Interviewer: The target is flagellar protein FliT from an unclassified Mariprofundus: MKTSPDAVQDQISGCLKALDGLNRCIRGRNWAKLGERDRALNSAMNQLQISVEKLPNLDDNLISQLQSLNLQFRRTQRKLSSLIRAAESDIASLEKGMRKVAMIREALDG

The starting nanobody, numbered sequentially like the target, is: DVQLQASGGGSVQAGGSLRLSCVASQNILSLVAMGWYRQVPGSQRERVALIFLAFPSYAGSVEGRFTISRDNAKNSIYLQMNNLKPEDSAVYYCRAYSRGSYWGQGTQVTVSS

This is the structural model for those sequences.
């Protein structure tokens, strides 16, 4: 089926909604839902990509909206990367603490 | 108008690797999409890998084996092709999309058994 500019506009809105869902997971530290929300965003972006490729050309308004979406996507990816790095650091610190506890318990037994 | 110059094709044995490069004549940050398509004689060009608004995607047949990347400073994209198979043999084209669609010259990839 031929894609219309209105259909692409609806798909951009869908991508923005998926980004908002992912951003809420990031703010809330909702690890259980991060994967699901990332997959929803990827699915929405794939659908948009297919529709945009079917248009013979893009007018300036549509290009501007796509670039705005890109900016928001990049901001979200930076936030997610920061969250993951912070979690990795916390895990490393916890593991170091657990080793100290184990050594203390061994010394007390002996 | 966007001019694209693709390179890096060649002949390799199955299991081998190649890296394709594509240089754009203008700032790739202004493009909606850039990527790689391939074509065998008698068929339509088919998408291999595409970066759409910094979001990479791949054809199922190459996922896990091919990696698309972007170097904004060099106005270039790359396609790292690992574990090549005879069915990957094709002419590979670089595409950029903005107001319209722009294509580079093809580069031949040949994978022999």
């Amino acid at each position: 089926m031929k894609t219309s500019p209105d259909a692409v506009q609806d798909q951009i809105s869908g991508c923005l909604k998926a980004l908002d869902g992912l951003n809420r997971c990031i703010r809330g530290r909702n690890w259980a839902k991060l994967g699901e929300r990332d997959r929803a965003l990827n699915s929405a972006m794939n659908q948009l990509q297919i529709s945009v490729e079917k248009l013979p050309n893009l007018d300036d308004n549509l290009i501007s909206q796509l670039q705005s979406l890109n900016l928001q996507f990049r901001r979200t990816q930076r936030k997610l990367s920061s969250l993951i790095r912070a979690a990795e650091s916390d895990i490393a610190s916890l593991e170091k603490g657990m080793r100290k506890v184990a050594m203390i318990r061994e010394a007390l037994d002996g | 108008d966007v001019q694209l110059q693709a390179s890096g094709g060649g002949s390799v044995q199955a299991g081998g690797s190649l890296r394709l490069s594509c240089v754009a004549s203008q700032n790739i940050l202004s493009l909606v999409a850039m990527g790689w398509y391939r074509q065998v004689p008698g068929s339509q060009r088919e998408r291999v890998a595409l970066i759409f608004l910094a979001f990479p995607s791949y054809a199922g047949s190459v996922e896990g084996r091919f990696t698309i990347s972007r170097d904004n400073a060099k106005n270039s994209i790359y396609l790292q092709m690992n574990n090549l198979k005879p069915e990957d043999s094709a002419v590979y084209y670089c595409r950029a999309y903005s107001r319209g669609s722009y294509w580079g010259q093809g580069t031949q990839v040949t994978v022999s058994s």

Designer: All structures and binding effects here are computed, and only experiments could confirm them.

Interviewer: What does L29S/V32I/F55W/S57N do?

Designer: Predicted affinity rises, making this mutant the incumbent. In the binder's CDR2, Trp55 keeps phenylalanine's packing against target Met45, Asn46 and Phe73, and its indole can donate a hydrogen bond, which it now makes to Asn42. Neighboring Ala54 gains contact with target Phe73, while binder Asn57 loses serine's hydrogen bond to Gln49. In CDR1, Ile32 still meets target Leu58 and Leu66, and Ser29 gives up a marginal contact. No single replacement can take the credit.

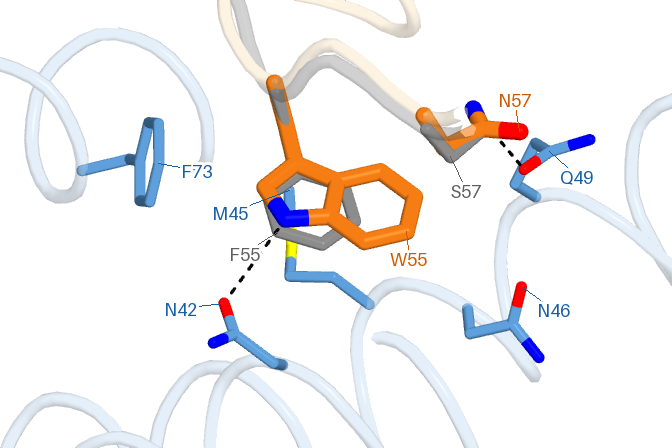
F55W and S57N near target Asn42, Met45, Asn46, Gln49 and Phe73, with old side chains gray, new ones orange and target residues blue. Throughout, dashed lines are the polar contacts of just the one model drawn; the discussion ignores those that don't recur across predictions.

Interviewer: And F52Q, in CDR2?

Designer: A large predicted loss. The binder's Phe52 rests against target Met45, Leu48, Gln49 and Val52, a mostly hydrophobic helical patch. Polar glutamine probably suits it poorly, though the mutant has no reliable modelled placement.

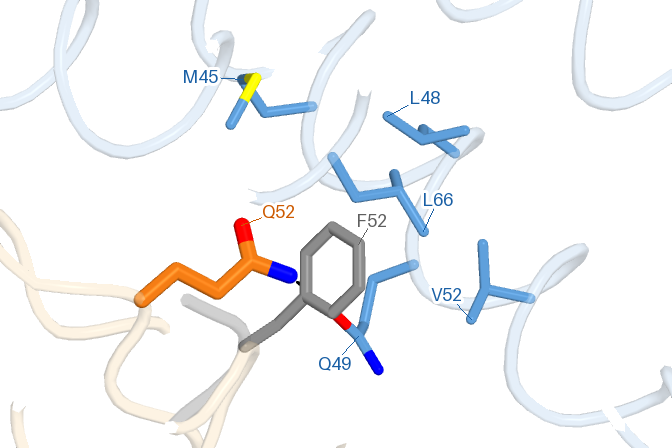
F52Q with target Met45, Leu48, Gln49, Val52 and Leu66.

Interviewer: What about F52L/R95W/R99K/G100P?

Designer: The calculation strongly disfavors it, and where it sits is uncertain. Besides removing the Phe52 ring, it alters the binder's CDR3, where Arg99 makes a salt bridge to target Asp60 and a backbone hydrogen bond with Leu58. Binder Arg95 and Gly100 only graze the target. The blame cannot be apportioned.

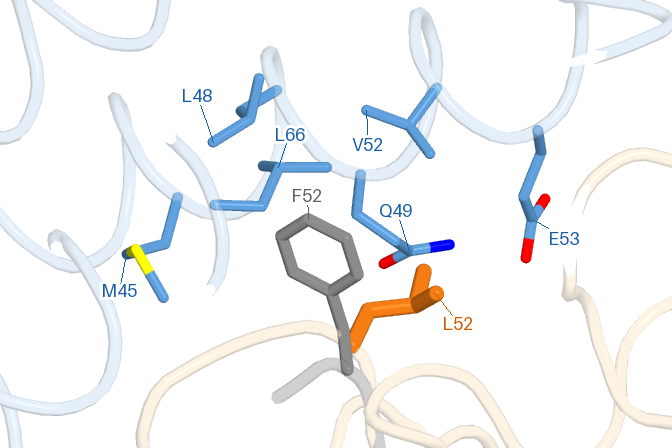
F52L overlaid on the incumbent's pose, near target Met45, Leu48, Gln49 and Val52.

Interviewer: How does F52M fare?

Designer: Predicted affinity falls. Methionine still reaches target Leu48, Gln49 and Val52, but not Met45. Binder Trp55 loses its hydrogen bond to Asn42, although binder Asn57 gains one to Asn46. A flexible chain seems to fill this patch less well than a flat ring.

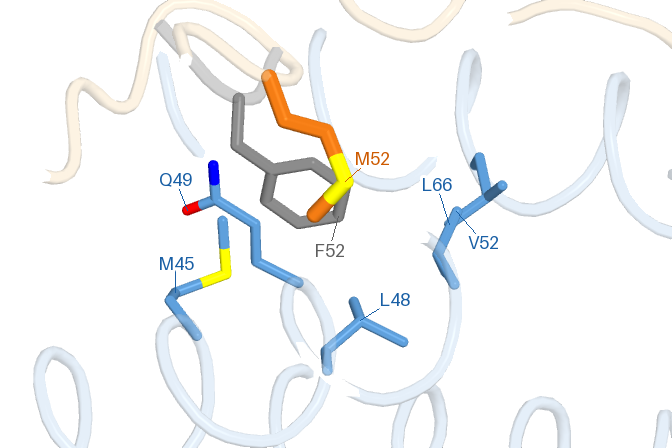
F52M with target Met45, Leu48, Gln49 and Val52.

Interviewer: What happens with Y97I, in CDR3?

Designer: It is predicted to improve binding and joins the incumbent. Tyrosine packs against target Val52 and Leu58 and hydrogen-bonds to the backbone of Val52 and Leu55. Isoleucine trades all that for contact with Glu53. Meanwhile, binder Ile32, Leu50 and Asn57 gain packing with target Ile63, Glu53 and Gln49, respectively. Perhaps the smaller side chain lets the surrounding surfaces settle together.

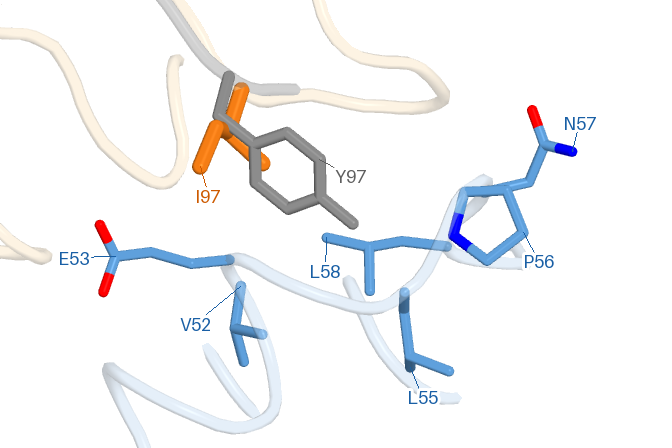
Y97I near target Val52, Glu53, Leu55 and Leu58.

Interviewer: And next door, S98R?

Designer: Predicted affinity is essentially unchanged, so serine stays. Either side chain only brushes target Leu58 and Ile63. Binder Trp55 gains packing with Asn42, while Ile32 loses it with Ile63.

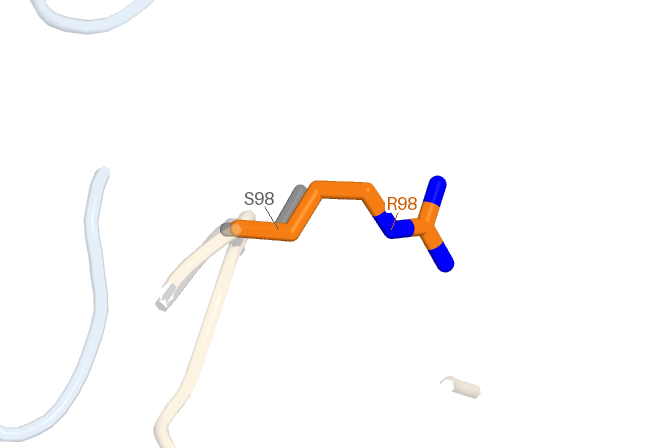
S98R, with no target residue close enough to draw.

Interviewer: What about S98T?

Designer: It is computed to be neutral and is not kept. Threonine skims the same target residues, suggesting that this side chain contributes little.

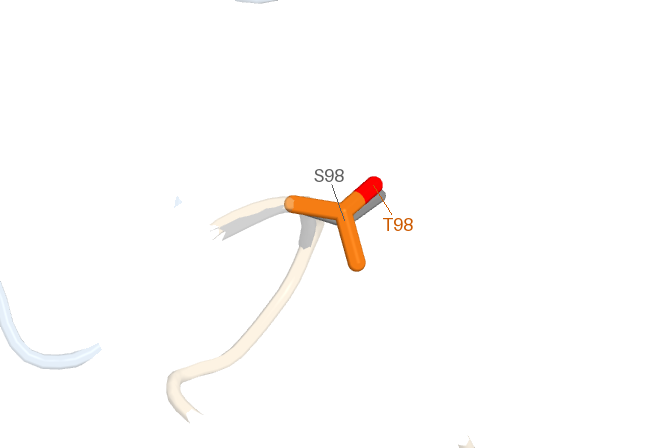
S98T, with no target residue within drawing range.

Interviewer: How does S30D/L53V/S98P/G100S come out?

Designer: Predicted affinity falls sharply, and no dependable pose emerges. The binder's Leu53, in CDR2, lies against target Leu66, Leu69 and Asn70, while the other replaced residues make only glancing contact. Valine may be too short, or proline may distort CDR3, but this mutant cannot separate the possibilities.

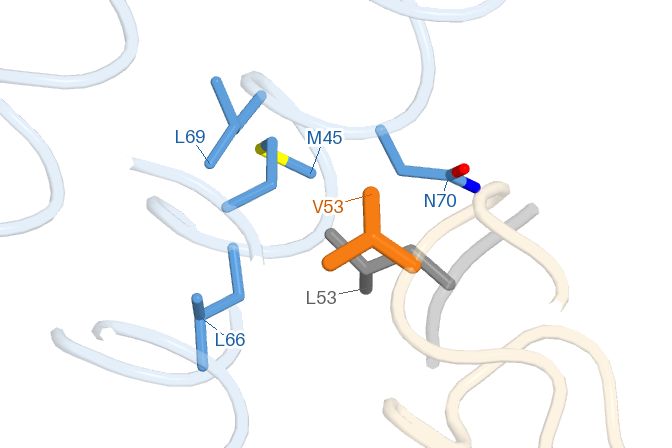
L53V with target Met45, Leu66, Leu69 and Asn70.

Interviewer: What does A33L do in CDR1?

Designer: It brings a predicted gain and is carried forward. Alanine has no lasting target contact, and leucine only just reaches Gln49 and Glu53. Binder Ile97 shifts from target Glu53 to Val52 and Leu58, and Trp55 gains packing with Asn42, though Ile32 loses Ile63. The benefit may be indirect, with leucine steering Ile97 toward hydrophobic partners.

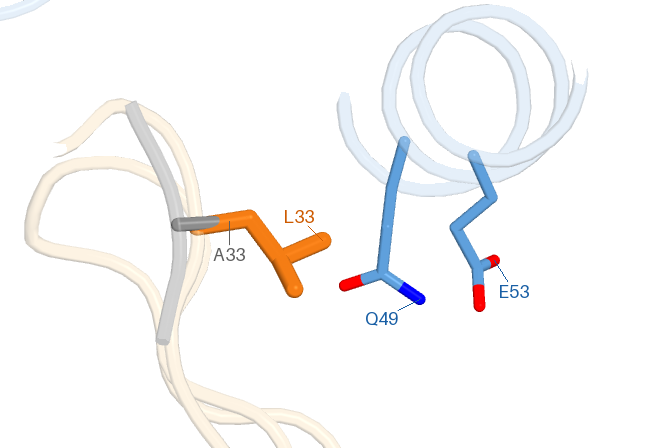
A33L near target Gln49 and Glu53.

Interviewer: And R95S, in CDR3?

Designer: That is predicted to impair binding. In the incumbent, Arg95 hydrogen-bonds to the backbone of target Glu53, and serine is apparently too short to do so. New packing against Glu53 by binder Leu33 and Ile97 does not seem to compensate.

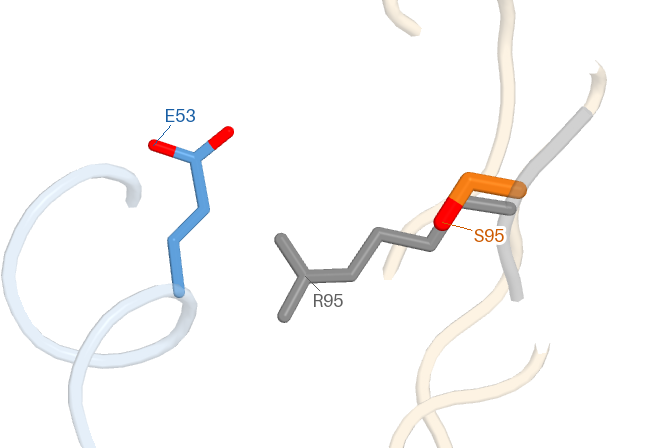
R95S with target Glu53.

Interviewer: What does S98R do now that Leu33 is present?

Designer: The calculation again finds little difference, and serine remains. Arginine still only grazes target Leu58 and Ile63. Binder Trp55 picks up contact with Gln49, while Ile97 lets go of Leu58.

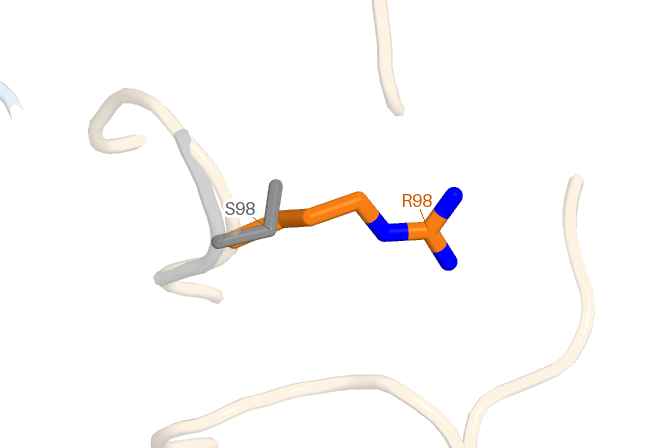
S98R in the Leu33 background, with no target residue near enough to draw.

Interviewer: What about S30G/I32A/L53T/R99Y?

Designer: It is computed to be highly unfavorable, with no trustworthy pose. In the incumbent, Ile32 packs against target Leu58, Leu66 and Gln67, and the Ser30 backbone hydrogen-bonds to Gln67. Shrinking binder Ile32 and Leu53 removes hydrophobic surface, and tyrosine cannot reproduce Arg99's salt bridge to target Asp60. Any of these could matter.

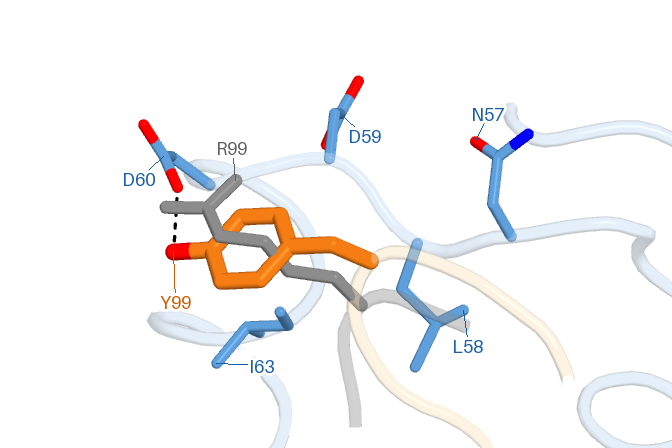
R99Y near target Leu58, Asp59, Asp60 and Ile63.

Interviewer: How does A54V fare in CDR2?

Designer: The calculation disfavors it. Valine keeps alanine's packing against target Phe73 and Arg74 but loses the backbone hydrogen bond to Asn70. Binder Leu50 and Leu53 lose packing, and Trp55 loses its hydrogen bond to Asn42. The branched side chain may push the loop out of position.

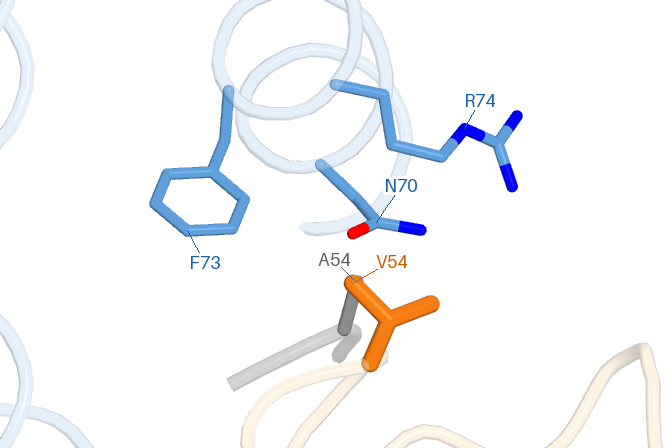
A54V with target Asn70, Phe73 and Arg74.

Interviewer: And R95N?

Designer: A predicted loss. Asparagine can donate hydrogen bonds, yet it misses the target Glu53 backbone that arginine reaches. Binder Leu33 gains contact with Glu53, but Ile97 loses Val52 and Leu58, and Leu50 loses Gln49. As with serine, length, charge or both may be lacking.

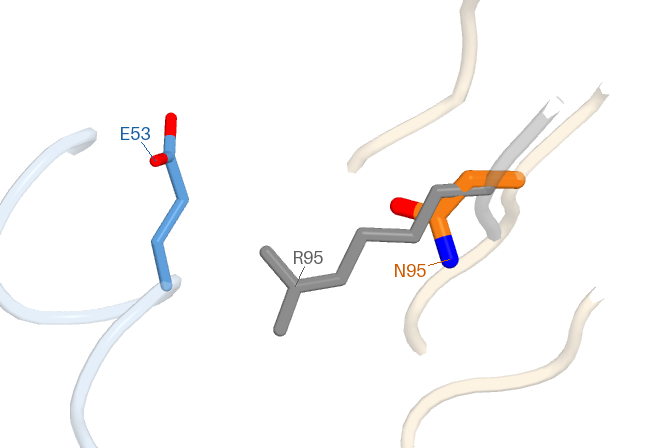
R95N with target Glu53.

Interviewer: What does I28V do in CDR1?

Designer: Predicted affinity holds about level, and the incumbent stands. Neither side chain makes sustained contact with the target.

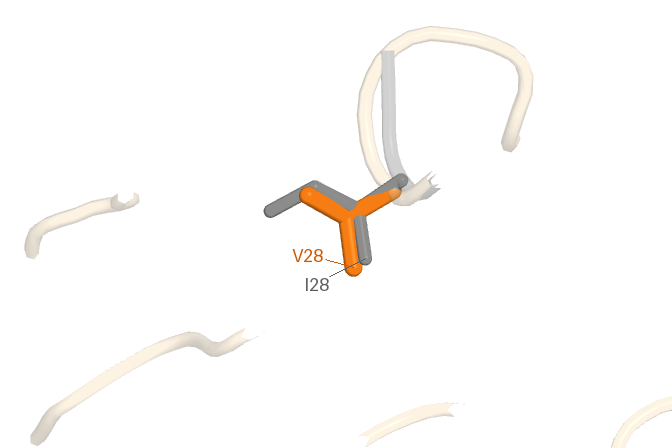
I28V, with no target residue close enough to show.

Interviewer: What about F52Y?

Designer: Predicted affinity falls steeply. Tyrosine gains hydrogen bonds involving target Gln49 and the Leu66 backbone, but its packing moves from Leu48 and Val52 to Leu66 and Leu69. Binder Leu53 loses those same leucines, and Ala54 loses its hydrogen bond to Asn70, despite some added CDR1 contact. Accommodating the hydroxyl seems to displace the ring and its neighbors.

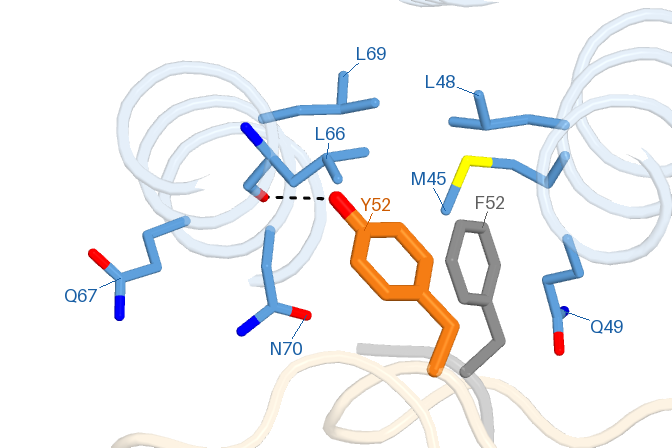
F52Y with target Met45, Leu48, Gln49, Leu66 and Leu69.

Interviewer: And I32Q/L33M/L53V/I97K?

Designer: It is predicted to impair binding severely. Binder Met33 gains packing with target Val52 and Glu53, and Lys97 adds hydrogen bonds to the Leu55 and Pro56 backbone. However, binder Gln32 loses Gln67, Val53 loses Leu69, Ala54 loses its bond to Asn70, and framework Arg47 loses its salt bridge to Glu53. Polar side chains beside target Leu58 may also be costly, but no replacement is isolated.

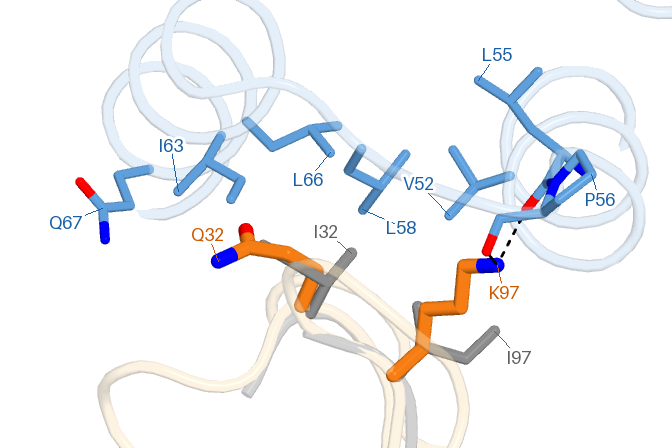
I97K and I32Q near target Val52, Leu55, Pro56, Leu58, Leu66 and Gln67.

Interviewer: Which design comes out best overall?

Designer: The one carrying L29S/V32I/A33L/F55W/S57N/Y97I, with a large predicted gain over the start and a confidently modelled interface: DVQLQASGGGSVQAGGSLRLSCVASQNISSLILMGWYRQVPGSQRERVALIFLAWPNYAGSVEGRFTISRDNAKNSIYLQMNNLKPEDSAVYYCRAISRGSYWGQGTQVTVSS

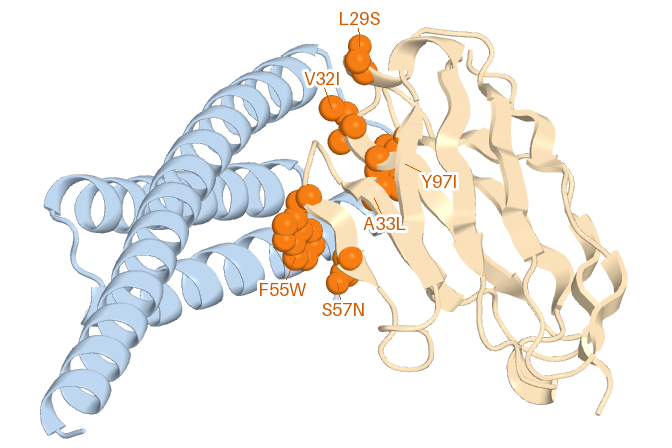
The final complex, with the target pale blue, the binder pale orange and side chains that differ from the start as orange spheres.

Interviewer: What does this target want from a binder?

Designer: The predictions favor a closely fitted hydrophobic center. Binder Phe52 covers target Met45, Leu48, Gln49 and Val52, and fares better than glutamine, methionine or tyrosine. Small Ala54 allows a backbone bond to target Asn70. Ile97, predicted to beat tyrosine, meets target Val52 and Leu58, apparently helped by binder Leu33. The best design also places Ile32 and Leu53 against target Leu66, and Trp55 between target Asn42 and Phe73, though these choices are never tested alone.

Around that center, the predictions favor a long, positive Arg95 reaching the target's Glu53 backbone. Binder Tyr37 and Arg47 also engage Glu53, and Arg99 pairs with target Asp60, but their individual worth is unresolved. Binder positions 28 and 98 tolerate the single replacements tried. The calculations argue against polarity at binder position 52, extra bulk at 54, shorter neutral side chains at 95, and new hydrogen bonds that come at the expense of the surrounding fit.